The starting design is a 75-residue minibinder with four helices, modelled against a small auxin-up RNA protein from sunflower (Helianthus annuus).

Target sequence: MKETNTIRKIVSLKQLVQRWRRRIPPGGSLTVYVGDEHRRFVIPTRFINLPVFASLLKKAEEAFGFQTTSGLVLPCDAIFFEKLLNVLERNERRFGALDLDDFTGMFPESLAVD

Starting sequence: SSDEELARTLAEIFASGDPKAIKKAKRIIKEALKERGIVFEDDEDEDDERFDLFLRFFLFQFRPLFHDYFYRRAQ

The predicted pose of the binder on its target:
């Protein structure tokens, strides 16, 4: 009984995920919001795999938890994030392994994350 | 809507406590994300931690109910 119901939910999940995948913008991009102003950025979906983004997602969970109405918001300064994104877009191979602390050290004039 | 149905279906699978169903649900999402350029290594414990964090934020835009489940149970 429960196993059969769970199996139907898995089949339904496959269909739902396939439909959701189609709505991700063509070219493999994701929208994120950054900082107190919720500035909108469009990033390549592959960037979510990078260590710096794992750190930002973890900080977002710690800072906002649950009960936000604004969707996914990354807790860092928008100017800092813009610089970080520019560096990654120019040379992901060289800078893609850097973590959040490394990027914070690269832009000392910008506000630190959180 | 289909977004709410997705979030509810995932939440129900995760609440079932069935480790095989949960693992399969995670794999389904990982494969769909891989087709969009988001890759999580299979069978690595560290990758599962990153995927769980991403999944919380990926599903966040759907419903708070699903977010509450992940936040409370993963702690």
């Amino acid at each position: 009984m429960k196993e059969t119901n769970t199996i139907r939910k898995i089949v339904s999940l496959k269909q739902l995920v396939q439909r959701w995948r189609r709505r991700i913008p063509p070219g493999g991009s994701l929208t994120v919001y950054v900082g107190d102003e919720h500035r909108r950025f469009v990033i390549p979906t592959r960037f979510i795999n990078l260590p710096v983004f794992a750190s930002l997602l973890k900080k977002a969970e710690e800072a906002f938890g649950f009960q936000t109405t604004s969707g996914l918001v990354l807790p860092c300064d928008a100017i800092f994030f813009e610089k970080l994104l520019n560096v990654l877009e120019r040379n992901e191979r060289r800078f893609g392994a850097l973590d959040l602390d490394d990027f914070t050290g690269m832009f000392p004039e910008s506000l630190a994350v959180d | 809507s289909s977004d709410e149905e997705l979030a509810r279906t995932l939440a129900e699978i995760f609440a079932s406590g069935d480790p095989k169903a949960i693992k399969k649900a995670k794999r389904i999402i990982k494969e769909a994300l891989k087709e969009r350029g988001i890759v999580f290594e299979d069978d690595e414990d560290e990758d599962d931690e990153r995927f769980d964090l991403f999944l919380r934020f990926f599903l966040f835009q759907f419903r708070p109910l699903f977010h509450d489940y992940f936040y409370r149970r993963a702690q």

The binder's first two helices lie along a target helix bearing Leu13, Val17 and Trp20, with salt bridges to its basic side chains. The third helix reaches target Ile48, Leu57 and Leu72, and the fourth meets the loop around target Phe66. All structures and effects on binding here come from computational prediction, not measurement.

Below, target residues are marked as such; all others belong to the binder.

## Design 1

Problem: What does Asp3→Glu/Gln61→Lys do to the starting design?

Solution: The result is expected to be a stronger binder and becomes the running best. Position 3 gives up its salt bridge to target Arg23, while loop position 61, previously unengaged, meets target Ser70. The pose shifts, bringing Phe60 against target Leu57. Neither substitution can be credited alone.

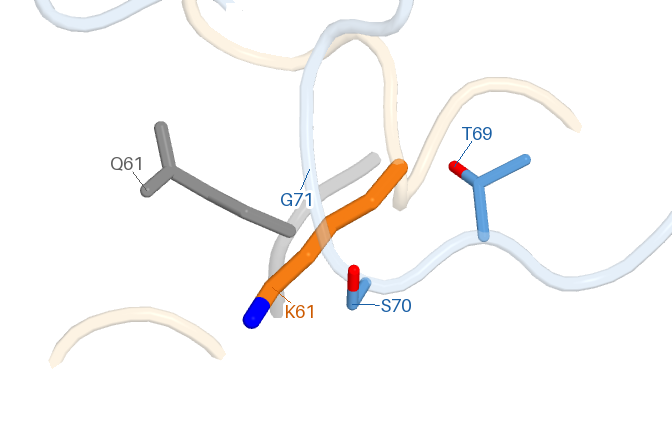
Gln61→Lys beside target Thr69, Ser70 and Gly71, with the old side chain gray, the new one orange and target residues blue. Dashes in these pictures mark polar contacts in a single prediction; the text goes by what most predictions agree on, which may be fewer bonds.

## Design 2

Problem: How does Arg56→His/Lys61→Thr compare with the running best?

Solution: A much weaker binder is expected. Arg56 paired with target Glu61 and Lys61 touched target Ser70; the variant cannot be placed reliably. Shorter, mostly neutral histidine probably cannot sustain the salt bridge.

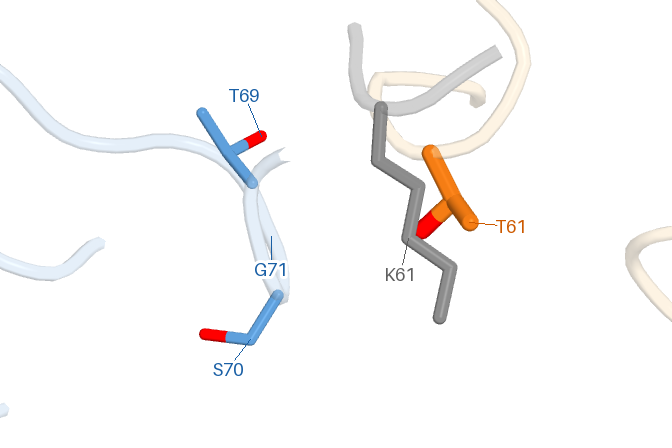
Lys61→Thr, overlaid on the earlier pose, near target Thr69 and Ser70.

## Design 3

Problem: What follows from Arg36→Ser in the second helix?

Solution: It is expected to be a weaker binder. Arginine hydrogen-bonded to the backbone of target Arg21 and Ile24, whereas serine merely touches that isoleucine, probably lacking the reach for those bonds.

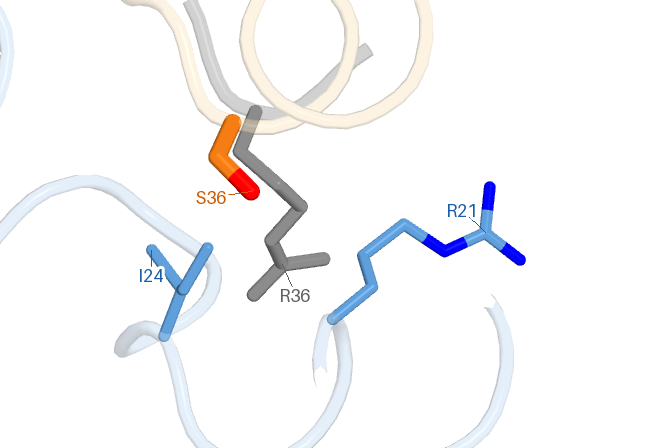
Arg36→Ser near target Arg21 and Ile24, with the old binder overlaid on the new pose.

## Design 4

Problem: And Arg36→Met/Phe60→Arg?

Solution: The prediction is a much weaker binder, with no dependable placement. Methionine lacks the donor groups Arg36 offered the target backbone. Position 60 puts a charge where a ring lay among target Leu57, Phe64 and Leu72. Either could be costly.

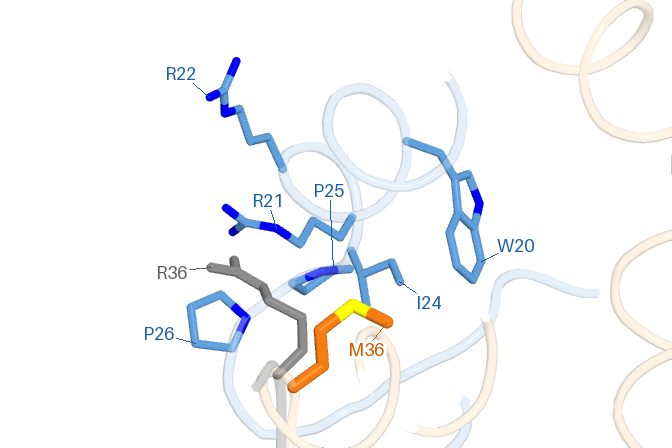
Arg36→Met, overlaid on the earlier pose, near target Arg21, Ile24 and Pro26.

## Design 5

Problem: How does Glu12→Tyr/Phe40→Tyr/Phe54→Arg/Phe57→Leu fare?

Solution: It is expected to be a much weaker binder, and its pose is uncertain. Glu12 paired with target Lys9, while Phe54 and Phe57 both covered target Ile48. Losing the acid and both rings plausibly undermines charge pairing and hydrophobic burial together.

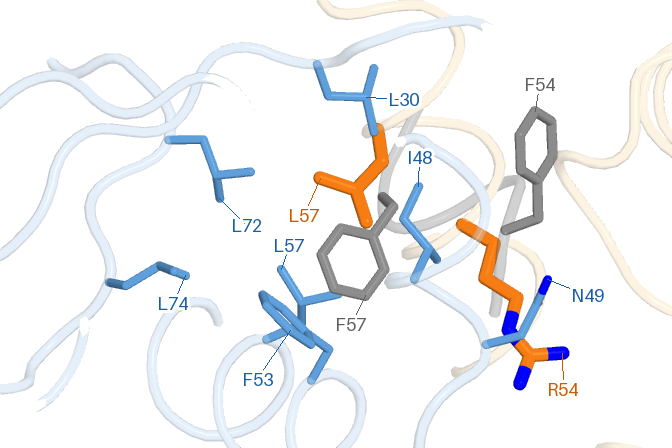
Phe54→Arg/Phe57→Leu among target Ile48, Phe53, Leu57 and Leu72.

## Design 6

Problem: What does Phe58→Arg do in the third helix?

Solution: A stronger binder is expected, and the substitution is carried forward. Phenylalanine rested against target Trp20; arginine sits near target Arg23, a like charge, which does not explain the gain. The benefit may be indirect: Glu3 now hydrogen-bonds to target Trp20, and Leu6 reaches target Val17.

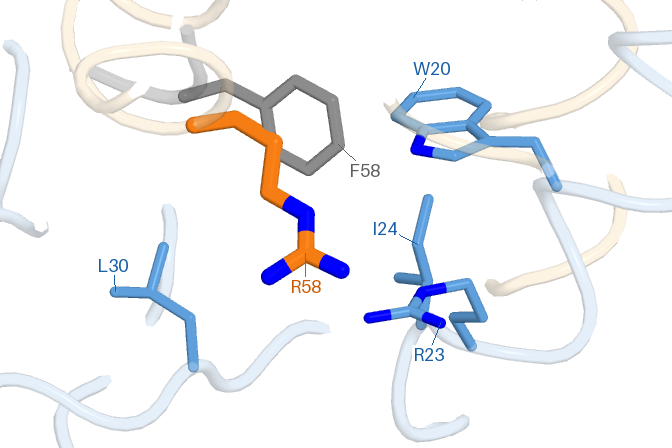
Phe58→Arg beside target Trp20 and Arg23.

## Design 7

Problem: What comes of Ser2→Tyr/Gly37→Ser?

Solution: This is expected to be a much weaker binder. Both positions only grazed the target. Tyr2 now leans on target Arg19 and Ser37 on target Gly27, but Glu5 loses its salt bridge to that arginine. Tyrosine may displace it, or the loop may need glycine's flexibility.

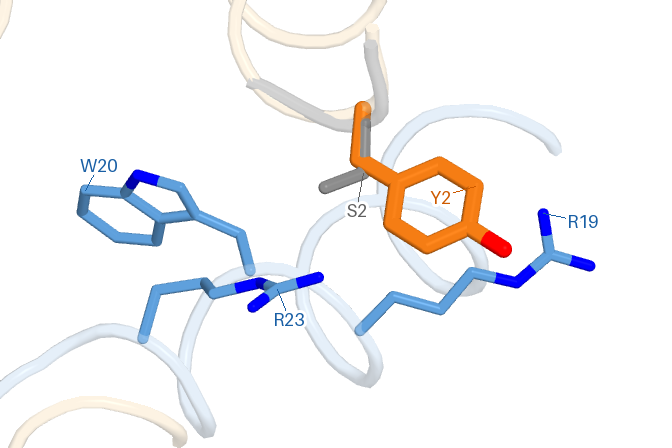
Ser2→Tyr beside target Arg19, Trp20 and Arg23.

## Design 8

Problem: What is the effect of Phe60→Gly in the loop after the third helix?

Solution: Expect a much weaker binder. The ring nestled among target Leu57, Ala60, Phe64 and Leu72, while glycine only brushes target Gly71 and Leu72. That largely hydrophobic patch is probably left uncovered.

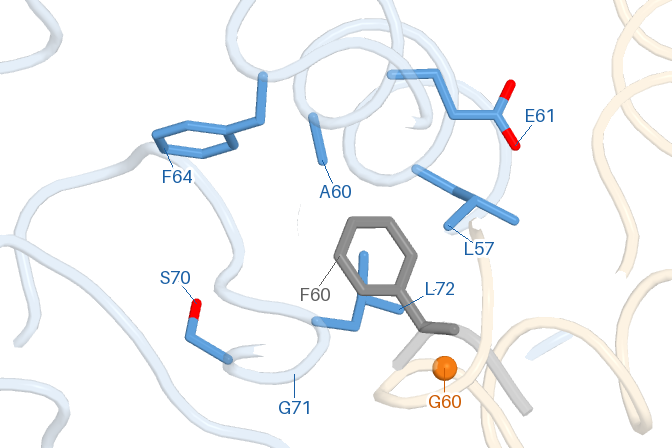
Phe60→Gly among target Leu57, Phe64 and Leu72.

## Design 9

Problem: Where does Ile13→Gln/Lys24→Arg/Arg50→Phe/Arg58→Tyr lead?

Solution: The variant is predicted to be a much weaker binder, without a settled pose. Ile13 lay against target Ile10 and Leu13, which may suit polar glutamine poorly, but the other substitutions could also be responsible.

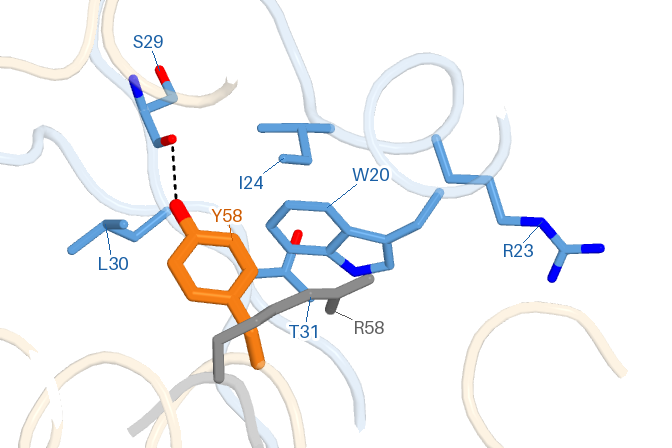
Arg58→Tyr near target Trp20, Arg23 and Leu30.

## Design 10

Problem: What about Glu3→Ile/Ala25→Ile?

Solution: A much weaker binder is expected, and no reliable pose emerges. Isoleucine cannot reproduce Glu3's hydrogen bond to target Trp20. Ala25 only skimmed target Ile10 and Leu13, and a branched replacement might crowd the helices.

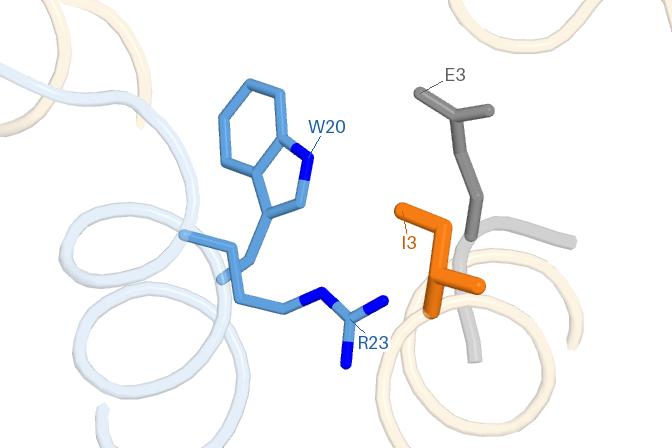
Glu3→Ile beside target Trp20 and Arg23.

## Design 11

Problem: How does Lys24→Gln fare in the second helix?

Solution: It is expected to be a comparable binder, so the running best keeps lysine. Both side chains touch target Ile10. Glutamine removes a positive charge near target Lys14, but that repulsion apparently costs little.

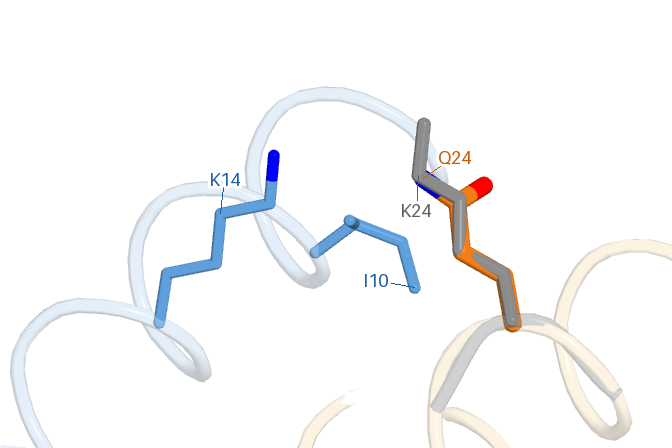
Lys24→Gln beside target Ile10 and Lys14.

## Design 12

Problem: What does Glu12→Tyr/Leu33→Phe/Arg36→Phe/Arg58→Ile yield?

Solution: The expectation is a much weaker binder. Phe33 and Ile58 both touch target Trp20. However, Tyr12 loses the salt bridge to target Lys9, and Phe36 loses the hydrogen bonds to the backbone of target Arg21 and Ile24. Added nonpolar contact seems not to compensate.

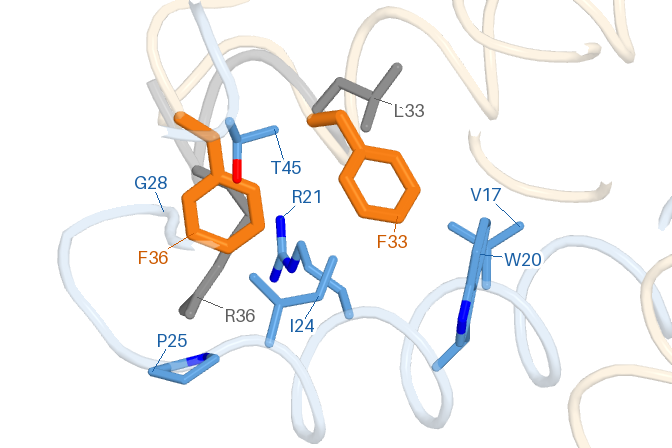
Leu33→Phe/Arg36→Phe near target Trp20, Arg21 and Ile24, with the old binder overlaid on the new pose.

## Design 13

Problem: What happens with Ile38→Gly/Arg56→His/Arg58→Phe/His67→Ser?

Solution: It is expected to be a much weaker binder, with uncertain placement. Ile38 touched target Thr45, Arg56 paired with target Glu61, and His67 met target Phe66. These side chains go just as Design 6 is reversed, so the causes cannot be separated.

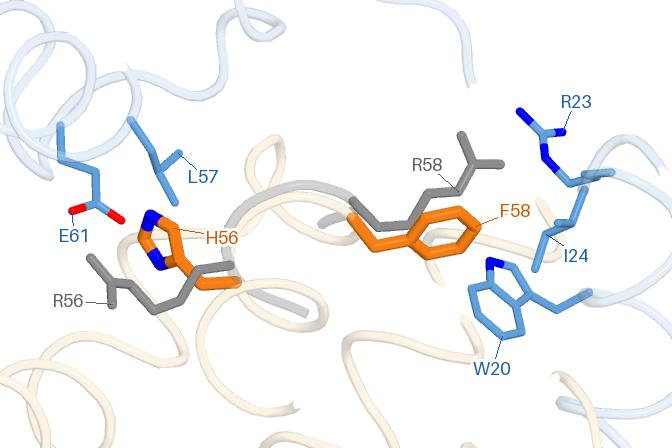
Arg56→His/Arg58→Phe, overlaid on the earlier pose, near target Trp20 and Glu61.

## Design 14

Problem: How does Thr9→Leu/Ala32→Asp/Arg36→Tyr/Arg50→Thr compare?

Solution: A much weaker binder is predicted. The contacts explain this poorly: Asp32 gains a salt bridge to target Arg21, and Tyr36 still hydrogen-bonds to the target backbone. Losses may outweigh these, since Ile13 leaves target Ile10 and Leu13, and positions 36 and 50 lose their main-chain bonds to target Gly27 and Asn49.

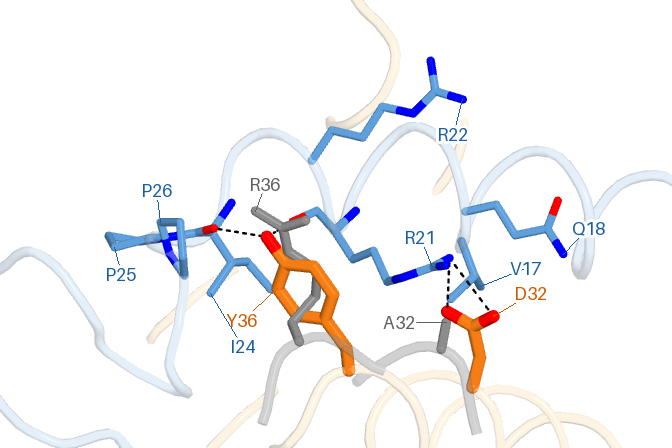
Ala32→Asp/Arg36→Tyr near target Val17, Arg21 and Ile24.

## Design 15

Problem: What results from Glu5→Tyr/Ile28→Val?

Solution: An about equally strong binder is expected, and neither substitution is kept. Tyr5 stays against target Leu16 without the salt bridge to target Arg19, suggesting that pair is dispensable and unlikely to explain Design 7 alone. Val28 preserves contact with target Lys14 and Val17 and adds target Leu13.

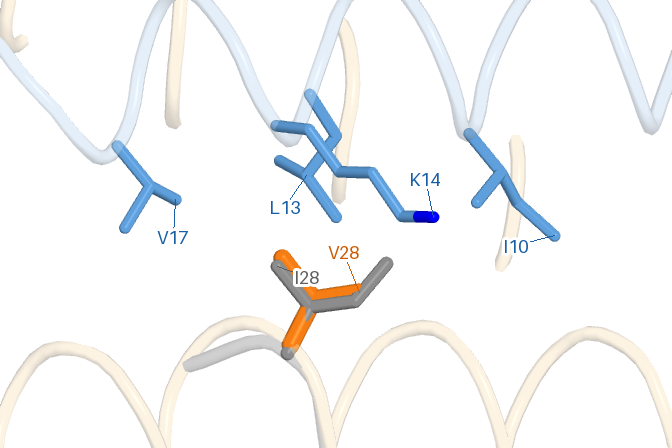
Ile28→Val beside target Leu13, Lys14 and Val17.

## Design 16

Problem: And Phe60→Met/Arg63→Leu?

Solution: This is expected to be a much weaker binder. Of the ring's broad patch, methionine retains only target Leu72. Leucine cannot make Arg63's hydrogen bonds to the backbone of target Gly65, Thr68 and Ser70. Both losses may contribute.

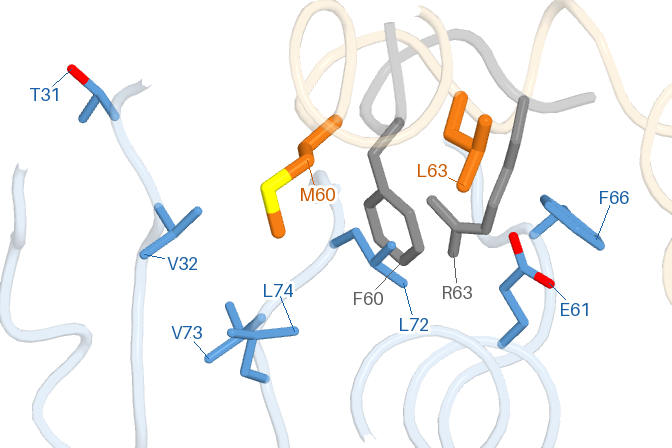
Phe60→Met/Arg63→Leu near target Glu61, Phe66 and Leu72.

## Design 17

Problem: What does Arg50→Glu/Phe60→Leu do?

Solution: The prediction is a much weaker binder. Glu50 still touches target Asn49 but loses the main-chain hydrogen bond. Leu60, like methionine, reaches only target Leu72, suggesting that this site needs a ring's breadth as well as hydrophobicity.

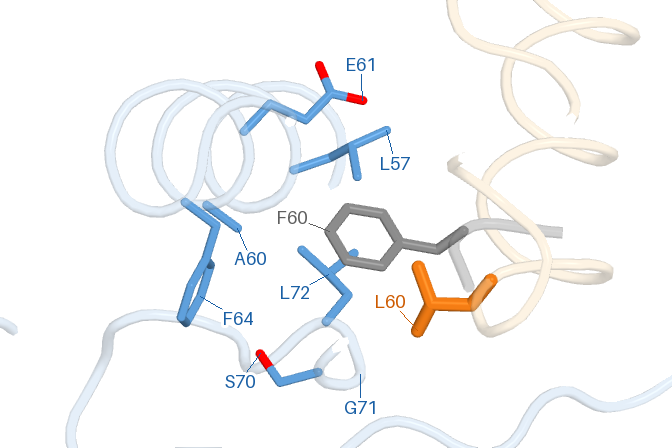
Phe60→Leu among target Leu57, Phe64 and Leu72.

## Design 18

Problem: How does Phe57→Trp/Leu59→Phe/Phe62→Tyr/Pro64→Met fare?

Solution: It is expected to be a stronger binder and becomes the running best. Trp57 occupies the same hydrophobic pocket around target Ile48, Leu57 and Leu72, exchanging target Leu30 for target Phe53. Position 59 newly reaches target Trp20, and Met64 settles against target Phe66, which proline only grazed. Position 62 still has no lasting contact. Fuller hydrophobic coverage is a plausible cause, though no substitution is isolated.

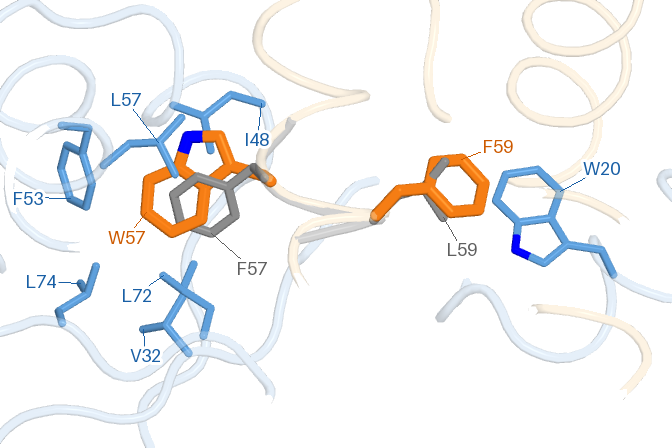
Phe57→Trp/Leu59→Phe among target Trp20, Ile48, Phe53 and Leu72.

## What the predictions favor

Design 18 is the overall best and is expected to be a much stronger binder than the start. It carries Asp3→Glu/Phe57→Trp/Phe58→Arg/Leu59→Phe/Gln61→Lys/Phe62→Tyr/Pro64→Met.

Final sequence: SSEEELARTLAEIFASGDPKAIKKAKRIIKEALKERGIVFEDDEDEDDERFDLFLRWRFFKYRMLFHDYFYRRAQ

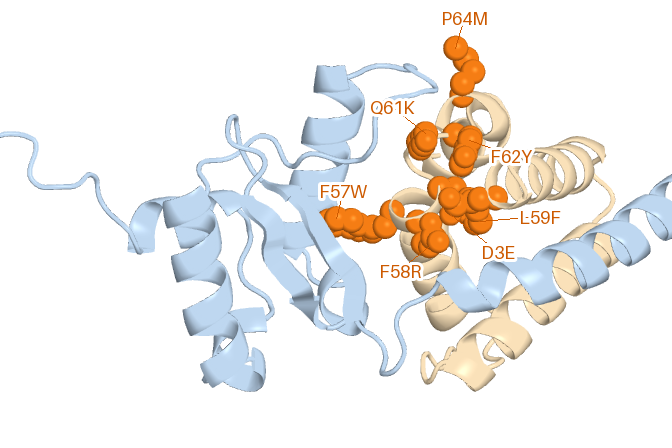
The final complex, with the target pale blue, the binder pale orange and side chains that differ from the start as orange spheres.

The predictions favor covering two hydrophobic regions. Along the helix bearing target Leu13, Val17 and Trp20, the binder supplies nonpolar Leu6, Leu10, Ile13, Ile28, Leu33 and Phe59. Around target Ile48, Leu57 and Leu72, it supplies aromatic Phe54, Trp57 and Phe60. The evidence is clearest for Phe60, where every replacement accompanies a much weaker predicted binder.

Around these regions, the predictions favor long polar side chains: arginine at 36 for the target backbone, and arginine over phenylalanine at 58, for less clear reasons. Glu3 bonding to target Trp20, Glu12 pairing with target Lys9, Arg56 pairing with target Glu61 and Arg63 bonding to the target loop also appear worth keeping, although each changes only alongside other substitutions.

Glutamine at 24 is tolerated, as is tyrosine at 5 together with valine at 28. The predictions argue against shrinking or charging the ring at 60, shortening Arg36, and trading the anchoring hydrogen bonds and salt bridges for nonpolar bulk.